Client: A phenylalanine in a target loop sits at the heart of this site, surrounded by side chains from two helices of my 70-residue minibinder. The target is a DUF86 domain-containing protein from a Candidatus Bathyarchaeota archaeon.

Target: MAAEIAEMHETTALLSIRKREDFRENLIESIEEILSFSKVILNFLELNTPFKKSRIIECPDVFSCELEDLFGDSARGIEDLILDRLYKKINIKYEKDRNKKFEEYVHDALKLYIEYY

Starting binder: SPFRFHELMIPIYEEKAKQHPDPEKAAEMREILKEIKEIVDGVKAAGKDPSVETVLELADKLARLFELAQ

Predicted complex (target, then binder):
């Protein structure tokens, strides 16, 4: 009984880790598809800022902040394109809300992705 | 500055163009660098941040520079 419950918890945890990895890859791909030169841009951010690709889904606000520093007011529009692509990749409807931040969209999408897939 | 990244990249690719062994690629790189500078200078003179379309256009030009520098 206890060993079987512990095994079920370990399997659920491994599945959640796999889904998070898949979601991170989908987000990175969305950035790369929207913004040419993004591999160099992301590497530059990793070398010069607190940004890490490996932590982009845990701290999407860091990415958003650094994108704003790089591109100013246009960062919001670029983020909108990235989110539209991400939501299409995970087959969720992207409903724009001008009061909602980039990190909130990412966290909401991740939550639905883990729950649904 | 919304052009901080571009201003860091320009001198790097200017040097790469100077050292490029293929004169046709070097000439194309110099032309692209001229276009980037003109876009950046024009947006600065307008006193506003670049549009999304301008950021994407500059990114495309930098991507072409990277490809040529290979």
């Amino acid at each position: 009984m206890a060993a079987e419950i512990a095994e079920m918890h370990e399997t659920t945890a491994l599945l959640s880790i796999r889904k998070r990895e898949d979601f991170r890859e989908n987000l990175i791909e969305s950035i790369e598809e929207i913004l040419s030169f993004s591999k160099v841009i992301l590497n530059f951010l990793e070398l010069n800022t607190p940004f890490k690709k490996s932590r982009i889904i845990e701290c999407p606000d860091v990415f958003s902040c650094e994108l704003e520093d790089l591109f100013g007011d246009s960062a919001r529009g670029i983020e909108d394109l990235i989110l539209d692509r991400l939501y299409k990749k995970i087959n969720i409807k992207y409903e724009k809300d001008r009061n909602k931040k980039f990190e909130e969209y990412v966290h909401d999408a991740l939550k639905l992705y883990i729950e649904y897939y | 500055s919304p052009f901080r990244f571009h201003e860091l990249m320009i001198p790097i690719y200017e040097e790469k163009a100077k050292q490029h062994p293929d004169p046709e690629k070097a000439a194309e790189m110099r032309e692209i660098l001229k276009e980037i500078k003109e876009i950046v200078d024009g947006v600065k003179a307008a006193g506003k941040d670049p549009s999304v379309e301008t950021v994407l256009e500059l990114a495309d030009k930098l991507a072409r520079l990277f490809e040529l520098a290979q």

Consultant: Every structure and outcome here is computed, and none is confirmed by experiment.

Client: Binder Val52, in helix 3, lies against target Ser74 and Gly77, its backbone hydrogen-bonded to that serine. What does valine 52 to arginine do to affinity?

Consultant: It sharply lowers predicted affinity, and no reliable pose emerges. A long, charged side chain probably cannot fit so close to the target helix.

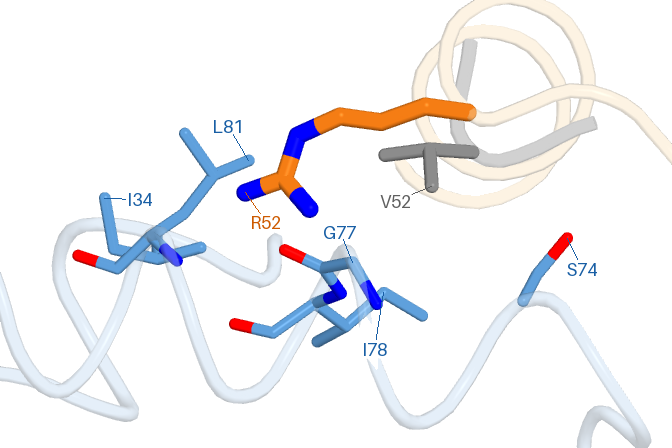
Valine 52 to arginine, overlaid on the earlier pose near target Ser74, Gly77 and Ile78, with the old side chain gray, the new orange and target residues blue. Throughout, dashed lines are the polar contacts of just the one model drawn; the description keeps to bonds found in a majority of the models.

Client: Which way does binding move with valine 52 to glutamine plus methionine 9 to isoleucine? Binder Met9, in helix 1, touches the target's central phenylalanine, Phe37.

Consultant: Far downward in the prediction, leaving the binder's placement uncertain. Either mutation could be responsible.

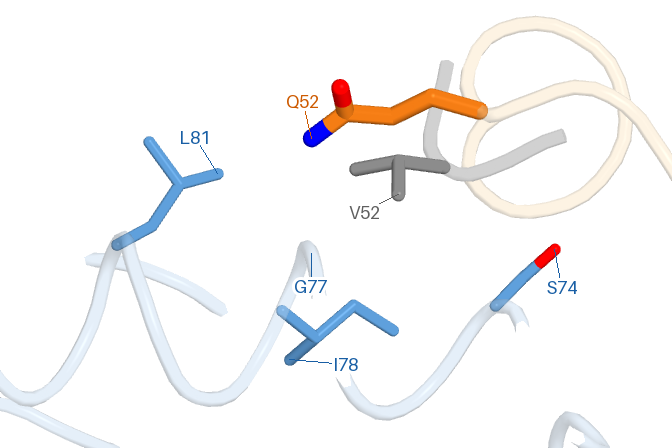
Valine 52 to glutamine, near target Ser74, Gly77 and Ile78.

Client: Binder Ala59, in helix 3, rests on target Ser36. Is the binder less sticky with alanine 59 to phenylalanine?

Consultant: Yes, much less, as modelled. The ring reaches target Leu35, Phe37, Ile41 and Phe71, while binder His6 loses Phe71. Its bulk may disturb the surrounding fit.

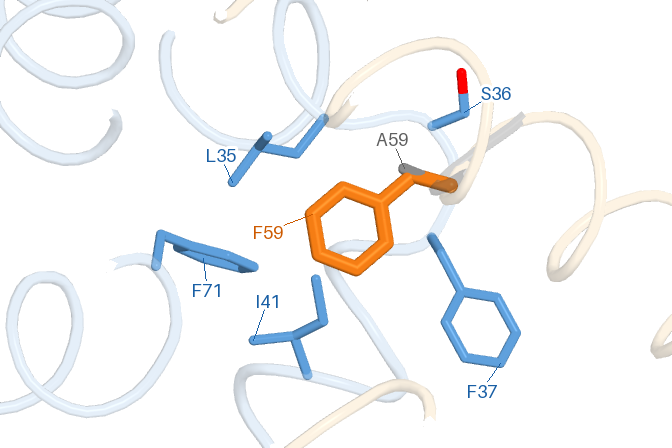
Alanine 59 to phenylalanine, among target Leu35, Phe37, Ile41 and Phe71.

Client: What about histidine 6 to tyrosine, replacing that helix 1 contact with target Phe71?

Consultant: Predicted affinity rises, and this mutant becomes the working design. The tyrosine only grazes Phe71, but binder Val52 gains target Ile78, and binder Leu56 gains target Ile34. The benefit may come from helix 3 settling differently.

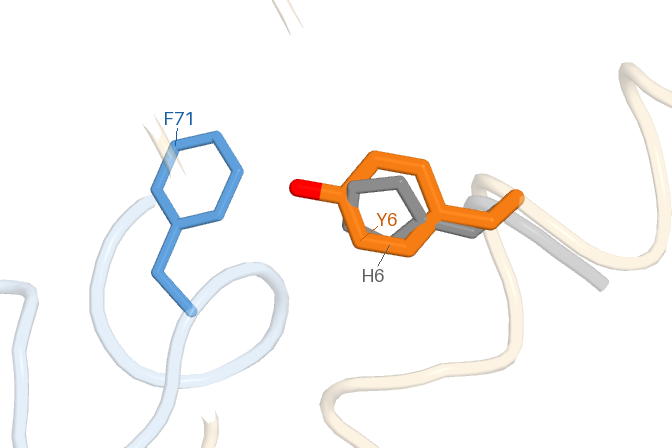
Histidine 6 to tyrosine, beside target Phe71.

Client: Where do valine 43 to threonine and phenylalanine 66 to tyrosine take binding? Binder Val43, in helix 2, has no lasting target contact, while Phe66, in helix 3, meets target Phe37 and Val40.

Consultant: Upward, by prediction, so both join the working design. Thr43 still has no steady partner and Tyr66 keeps the same two, so contacts neither explain the gain nor show which mutation earns it.

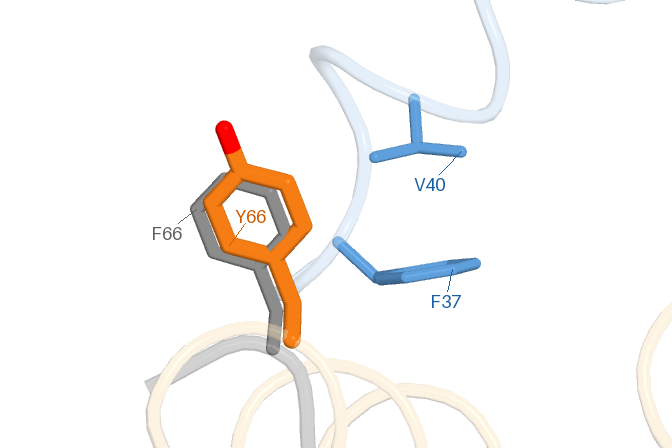
Phenylalanine 66 to tyrosine, beside target Phe37 and Val40.

Client: In binder helix 3, Leu62 touches target Phe37, and Ala63 touches target Ser36 and Phe37. Do leucine 62 to tryptophan and alanine 63 to serine together weaken binding?

Consultant: Yes, computed binding falls steeply. Both keep their partners, and the new serine hydrogen-bonds to Ser36's backbone, but binder Met9 and Tyr13 lose Phe37. The pair may disrupt packing around that ring, though neither can be singled out.

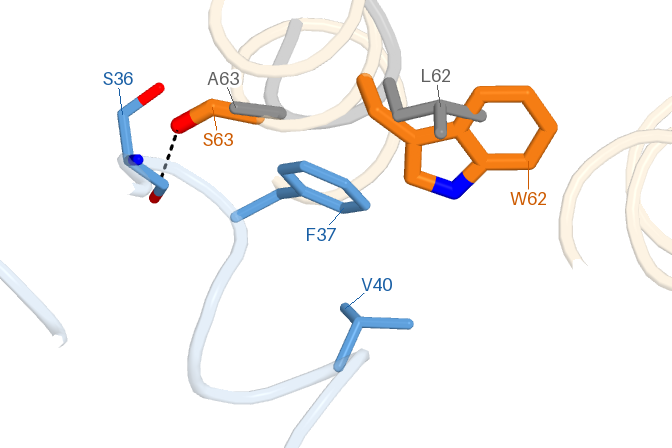
Leucine 62 to tryptophan and alanine 63 to serine, near target Ser36, Phe37 and Val40.

Client: Binder Val52 now touches target Ser74, Gly77 and Ile78. What does valine 52 to tryptophan do?

Consultant: It greatly lowers expected affinity. The ring meets target Ile78 and Leu81, but the backbone hydrogen bond to Ser74 disappears. Binder Arg4 gains a salt bridge to target Asp69, while binder Pro2, Met9 and Tyr13 lose their contacts. The larger residue seems to shift the whole binder.

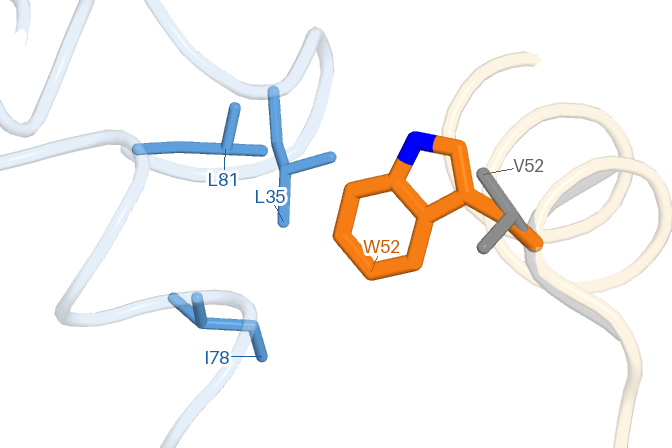
Valine 52 to tryptophan near target Leu35, Ile78 and Leu81, with the old binder overlaid on the new pose.

Client: Which way does alanine 63 to valine move binding, given the alanine's place against target Ser36 and Phe37?

Consultant: Strongly downward, as predicted values go. Valine keeps both contacts, but binder Tyr13 and Tyr66 lose Phe37, and binder Ala59 loses Ser36. Its branched side chain probably wedges the surfaces apart.

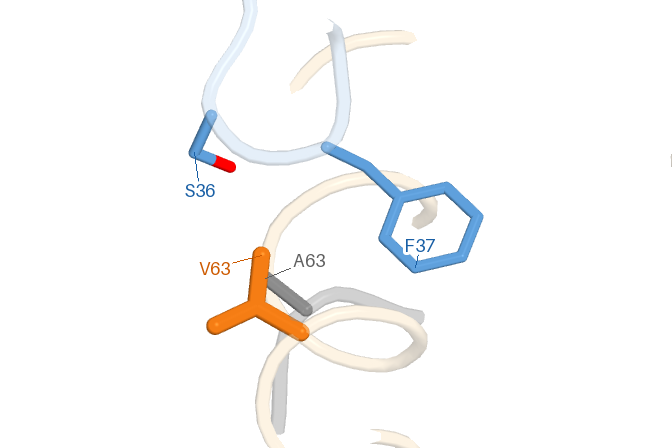
Alanine 63 to valine, beside target Ser36 and Phe37.

Client: Back at the binder's Ala59, on target Ser36, does alanine 59 to proline reduce stickiness?

Consultant: Yes, drastically in the prediction, with no dependable pose. Proline lacks a backbone amide hydrogen and likely distorts helix 3.

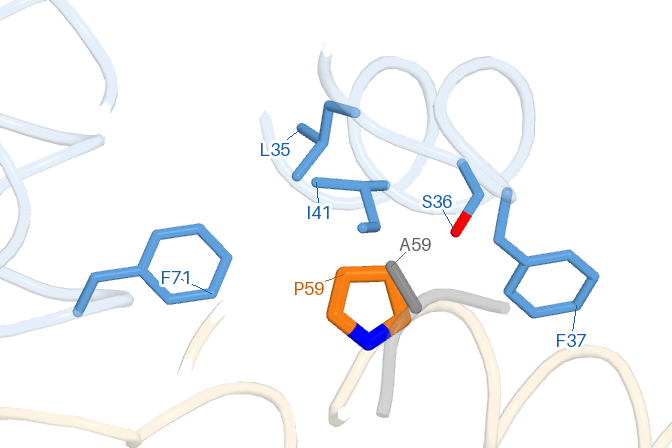
Alanine 59 to proline, near target Leu35, Ser36 and Phe37.

Client: And what does alanine 59 to tryptophan do at that same contact?

Consultant: Modelled affinity drops a long way. Like phenylalanine, it reaches target Leu35, Phe37, Ile41 and Phe71, but binder Phe5 loses target Leu70, and binder Ala63 loses Phe37. Again, a rigid ring appears too bulky.

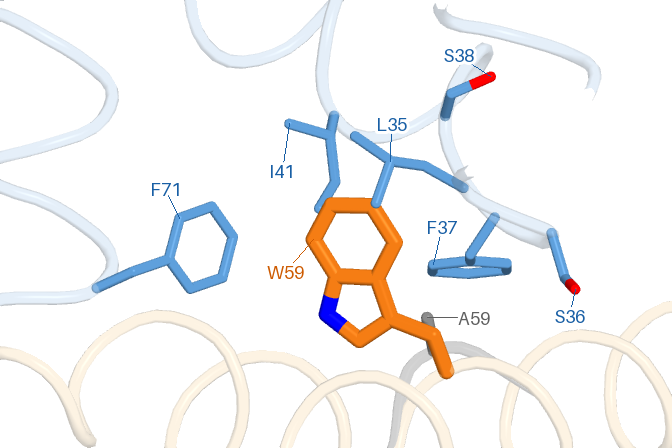
Alanine 59 to tryptophan, among target Leu35, Phe37, Ile41 and Phe71.

Client: Binder Phe5, in helix 1, nestles among target Phe37, Ile41, Phe44 and Leu70. Binder Val55, in helix 3, meets target Phe71 and Ile78. Where does binding go with phenylalanine 5 to glycine plus valine 55 to alanine?

Consultant: Predicted binding plunges, and no convincing complex forms. Stripping side chains from two hydrophobic patches probably costs too much buried surface, though each mutation's share is unknown.

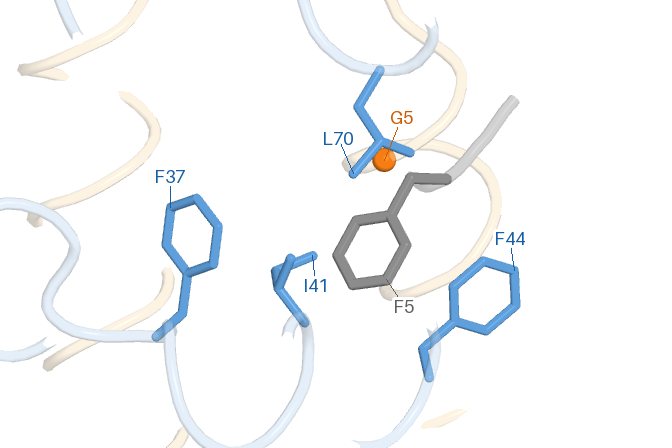
Phenylalanine 5 to glycine, among target Phe37, Ile41, Phe44 and Leu70.

Client: Against those same four target residues, is phenylalanine 5 to tyrosine less sticky?

Consultant: Yes, it is predicted to be far less so. All four contacts persist, although binder Ala59 loses target Ser36. Burying a hydroxyl in such a nonpolar pocket may be the cost.

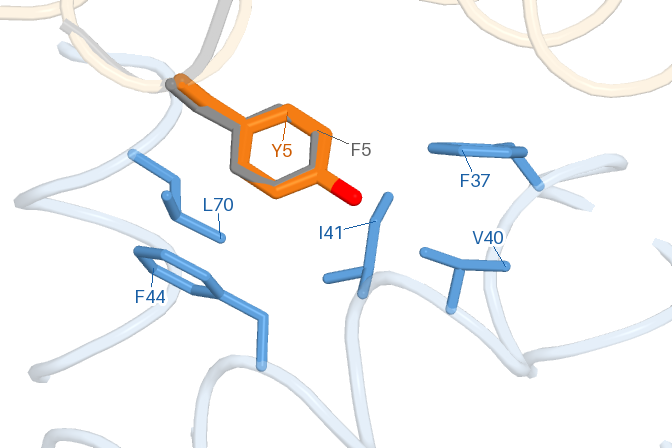
Phenylalanine 5 to tyrosine, among target Phe37, Ile41, Phe44 and Leu70.

Client: Binder Leu8, in helix 1, leans on target Phe44. What does leucine 8 to isoleucine do to affinity?

Consultant: Nothing meaningful; computed affinity holds steady, and the working design keeps leucine. Isoleucine also touches Phe44, presumably offering a similar greasy surface.

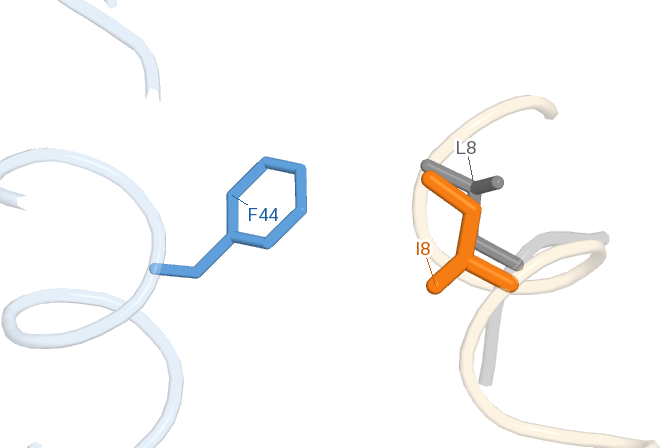
Leucine 8 to isoleucine, beside target Phe44.

Client: In what direction, if any, does alanine 59 to aspartate move binding? The alanine still rests on target Ser36.

Consultant: Upward in the prediction, and it enters the working design. Aspartate touches target Leu35, Ser36 and Phe37 and hydrogen-bonds to the backbone of the latter two. Its compact carboxylate likely suits the loop's available amide groups.

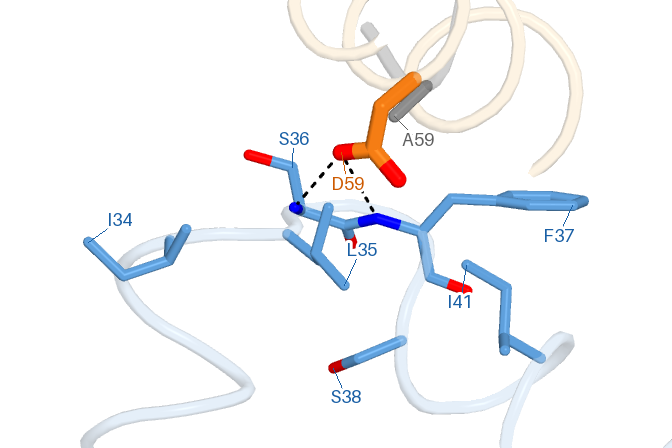
Alanine 59 to aspartate, beside target Leu35, Ser36 and Phe37.

Client: Does aspartate 59 to leucine, replacing that hydrogen-bonding side chain, make the binder less sticky?

Consultant: No, it is modelled as about equally sticky, so aspartate stays. Leucine loses the hydrogen bonds but touches the same loop residues, plus target Ile41 and Phe71. Hydrophobic packing apparently compensates, without an aromatic ring's bulk.

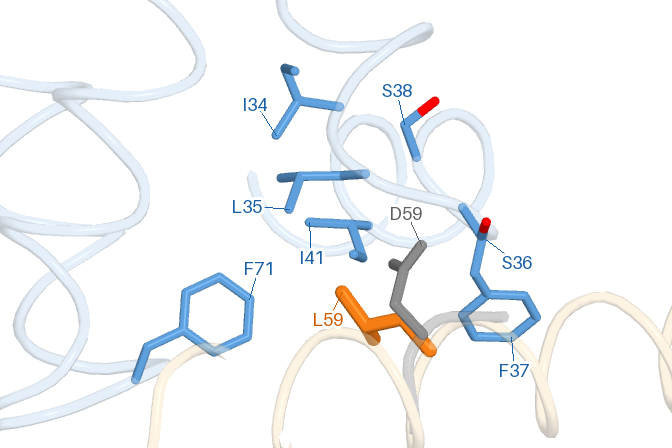
Aspartate 59 to leucine, among target Leu35, Ser36, Phe37, Ile41 and Phe71.

Client: Binder Leu62 and Tyr66 both touch target Phe37, and the tyrosine also meets target Val40. What do leucine 62 to phenylalanine and tyrosine 66 to isoleucine do together?

Consultant: They lower predicted affinity. Both keep their partners, but binder Ala63 loses Phe37, suggesting a poorer fit that could stem from either mutation.

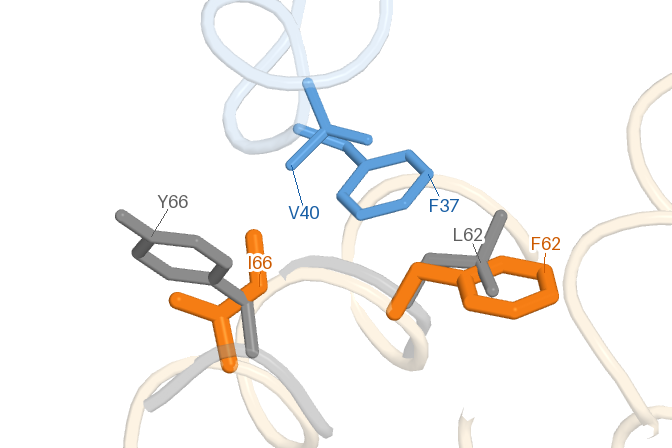
Leucine 62 to phenylalanine and tyrosine 66 to isoleucine, beside target Phe37 and Val40.

Client: Which design comes out best overall?

Consultant: The one carrying histidine 6 to tyrosine, valine 43 to threonine, alanine 59 to aspartate and phenylalanine 66 to tyrosine. It has a confidently modelled interface and is predicted to bind far better than the start.

Final binder: SPFRFYELMIPIYEEKAKQHPDPEKAAEMREILKEIKEIVDGTKAAGKDPSVETVLELDDKLARLYELAQ

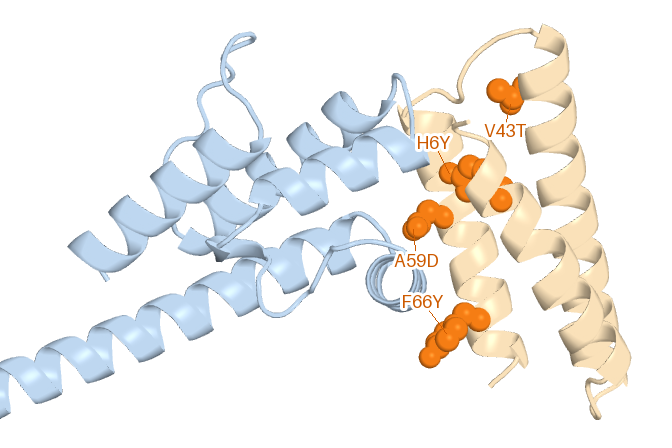
The final complex, with the target pale blue, the binder pale orange and the mutated side chains as orange spheres.

Client: So what does this target want from a binder?

Consultant: The predictions favor enclosing target Phe37 with binder Phe5, Met9, Tyr13, Leu62, Ala63 and Tyr66, while binder Val52 and Val55 cover the stretch from target Phe71 to Ile78. On the binder, they favor phenylalanine over tyrosine at 5, tyrosine over histidine at 6, compact valine at 52 and tiny alanine at 63. Position 8 accepts leucine or isoleucine. Position 59 takes either aspartate, to hydrogen-bond with the target loop, or leucine, to pack beside it.

They argue against aromatic rings or proline at 59, long or bulky residues at 52, and trimming 5 and 55 together. Both mutants with an aromatic residue at 62 also fare worse, though each carries a second mutation. Extra contacts at one position often fail to pay when they disturb the packing around it.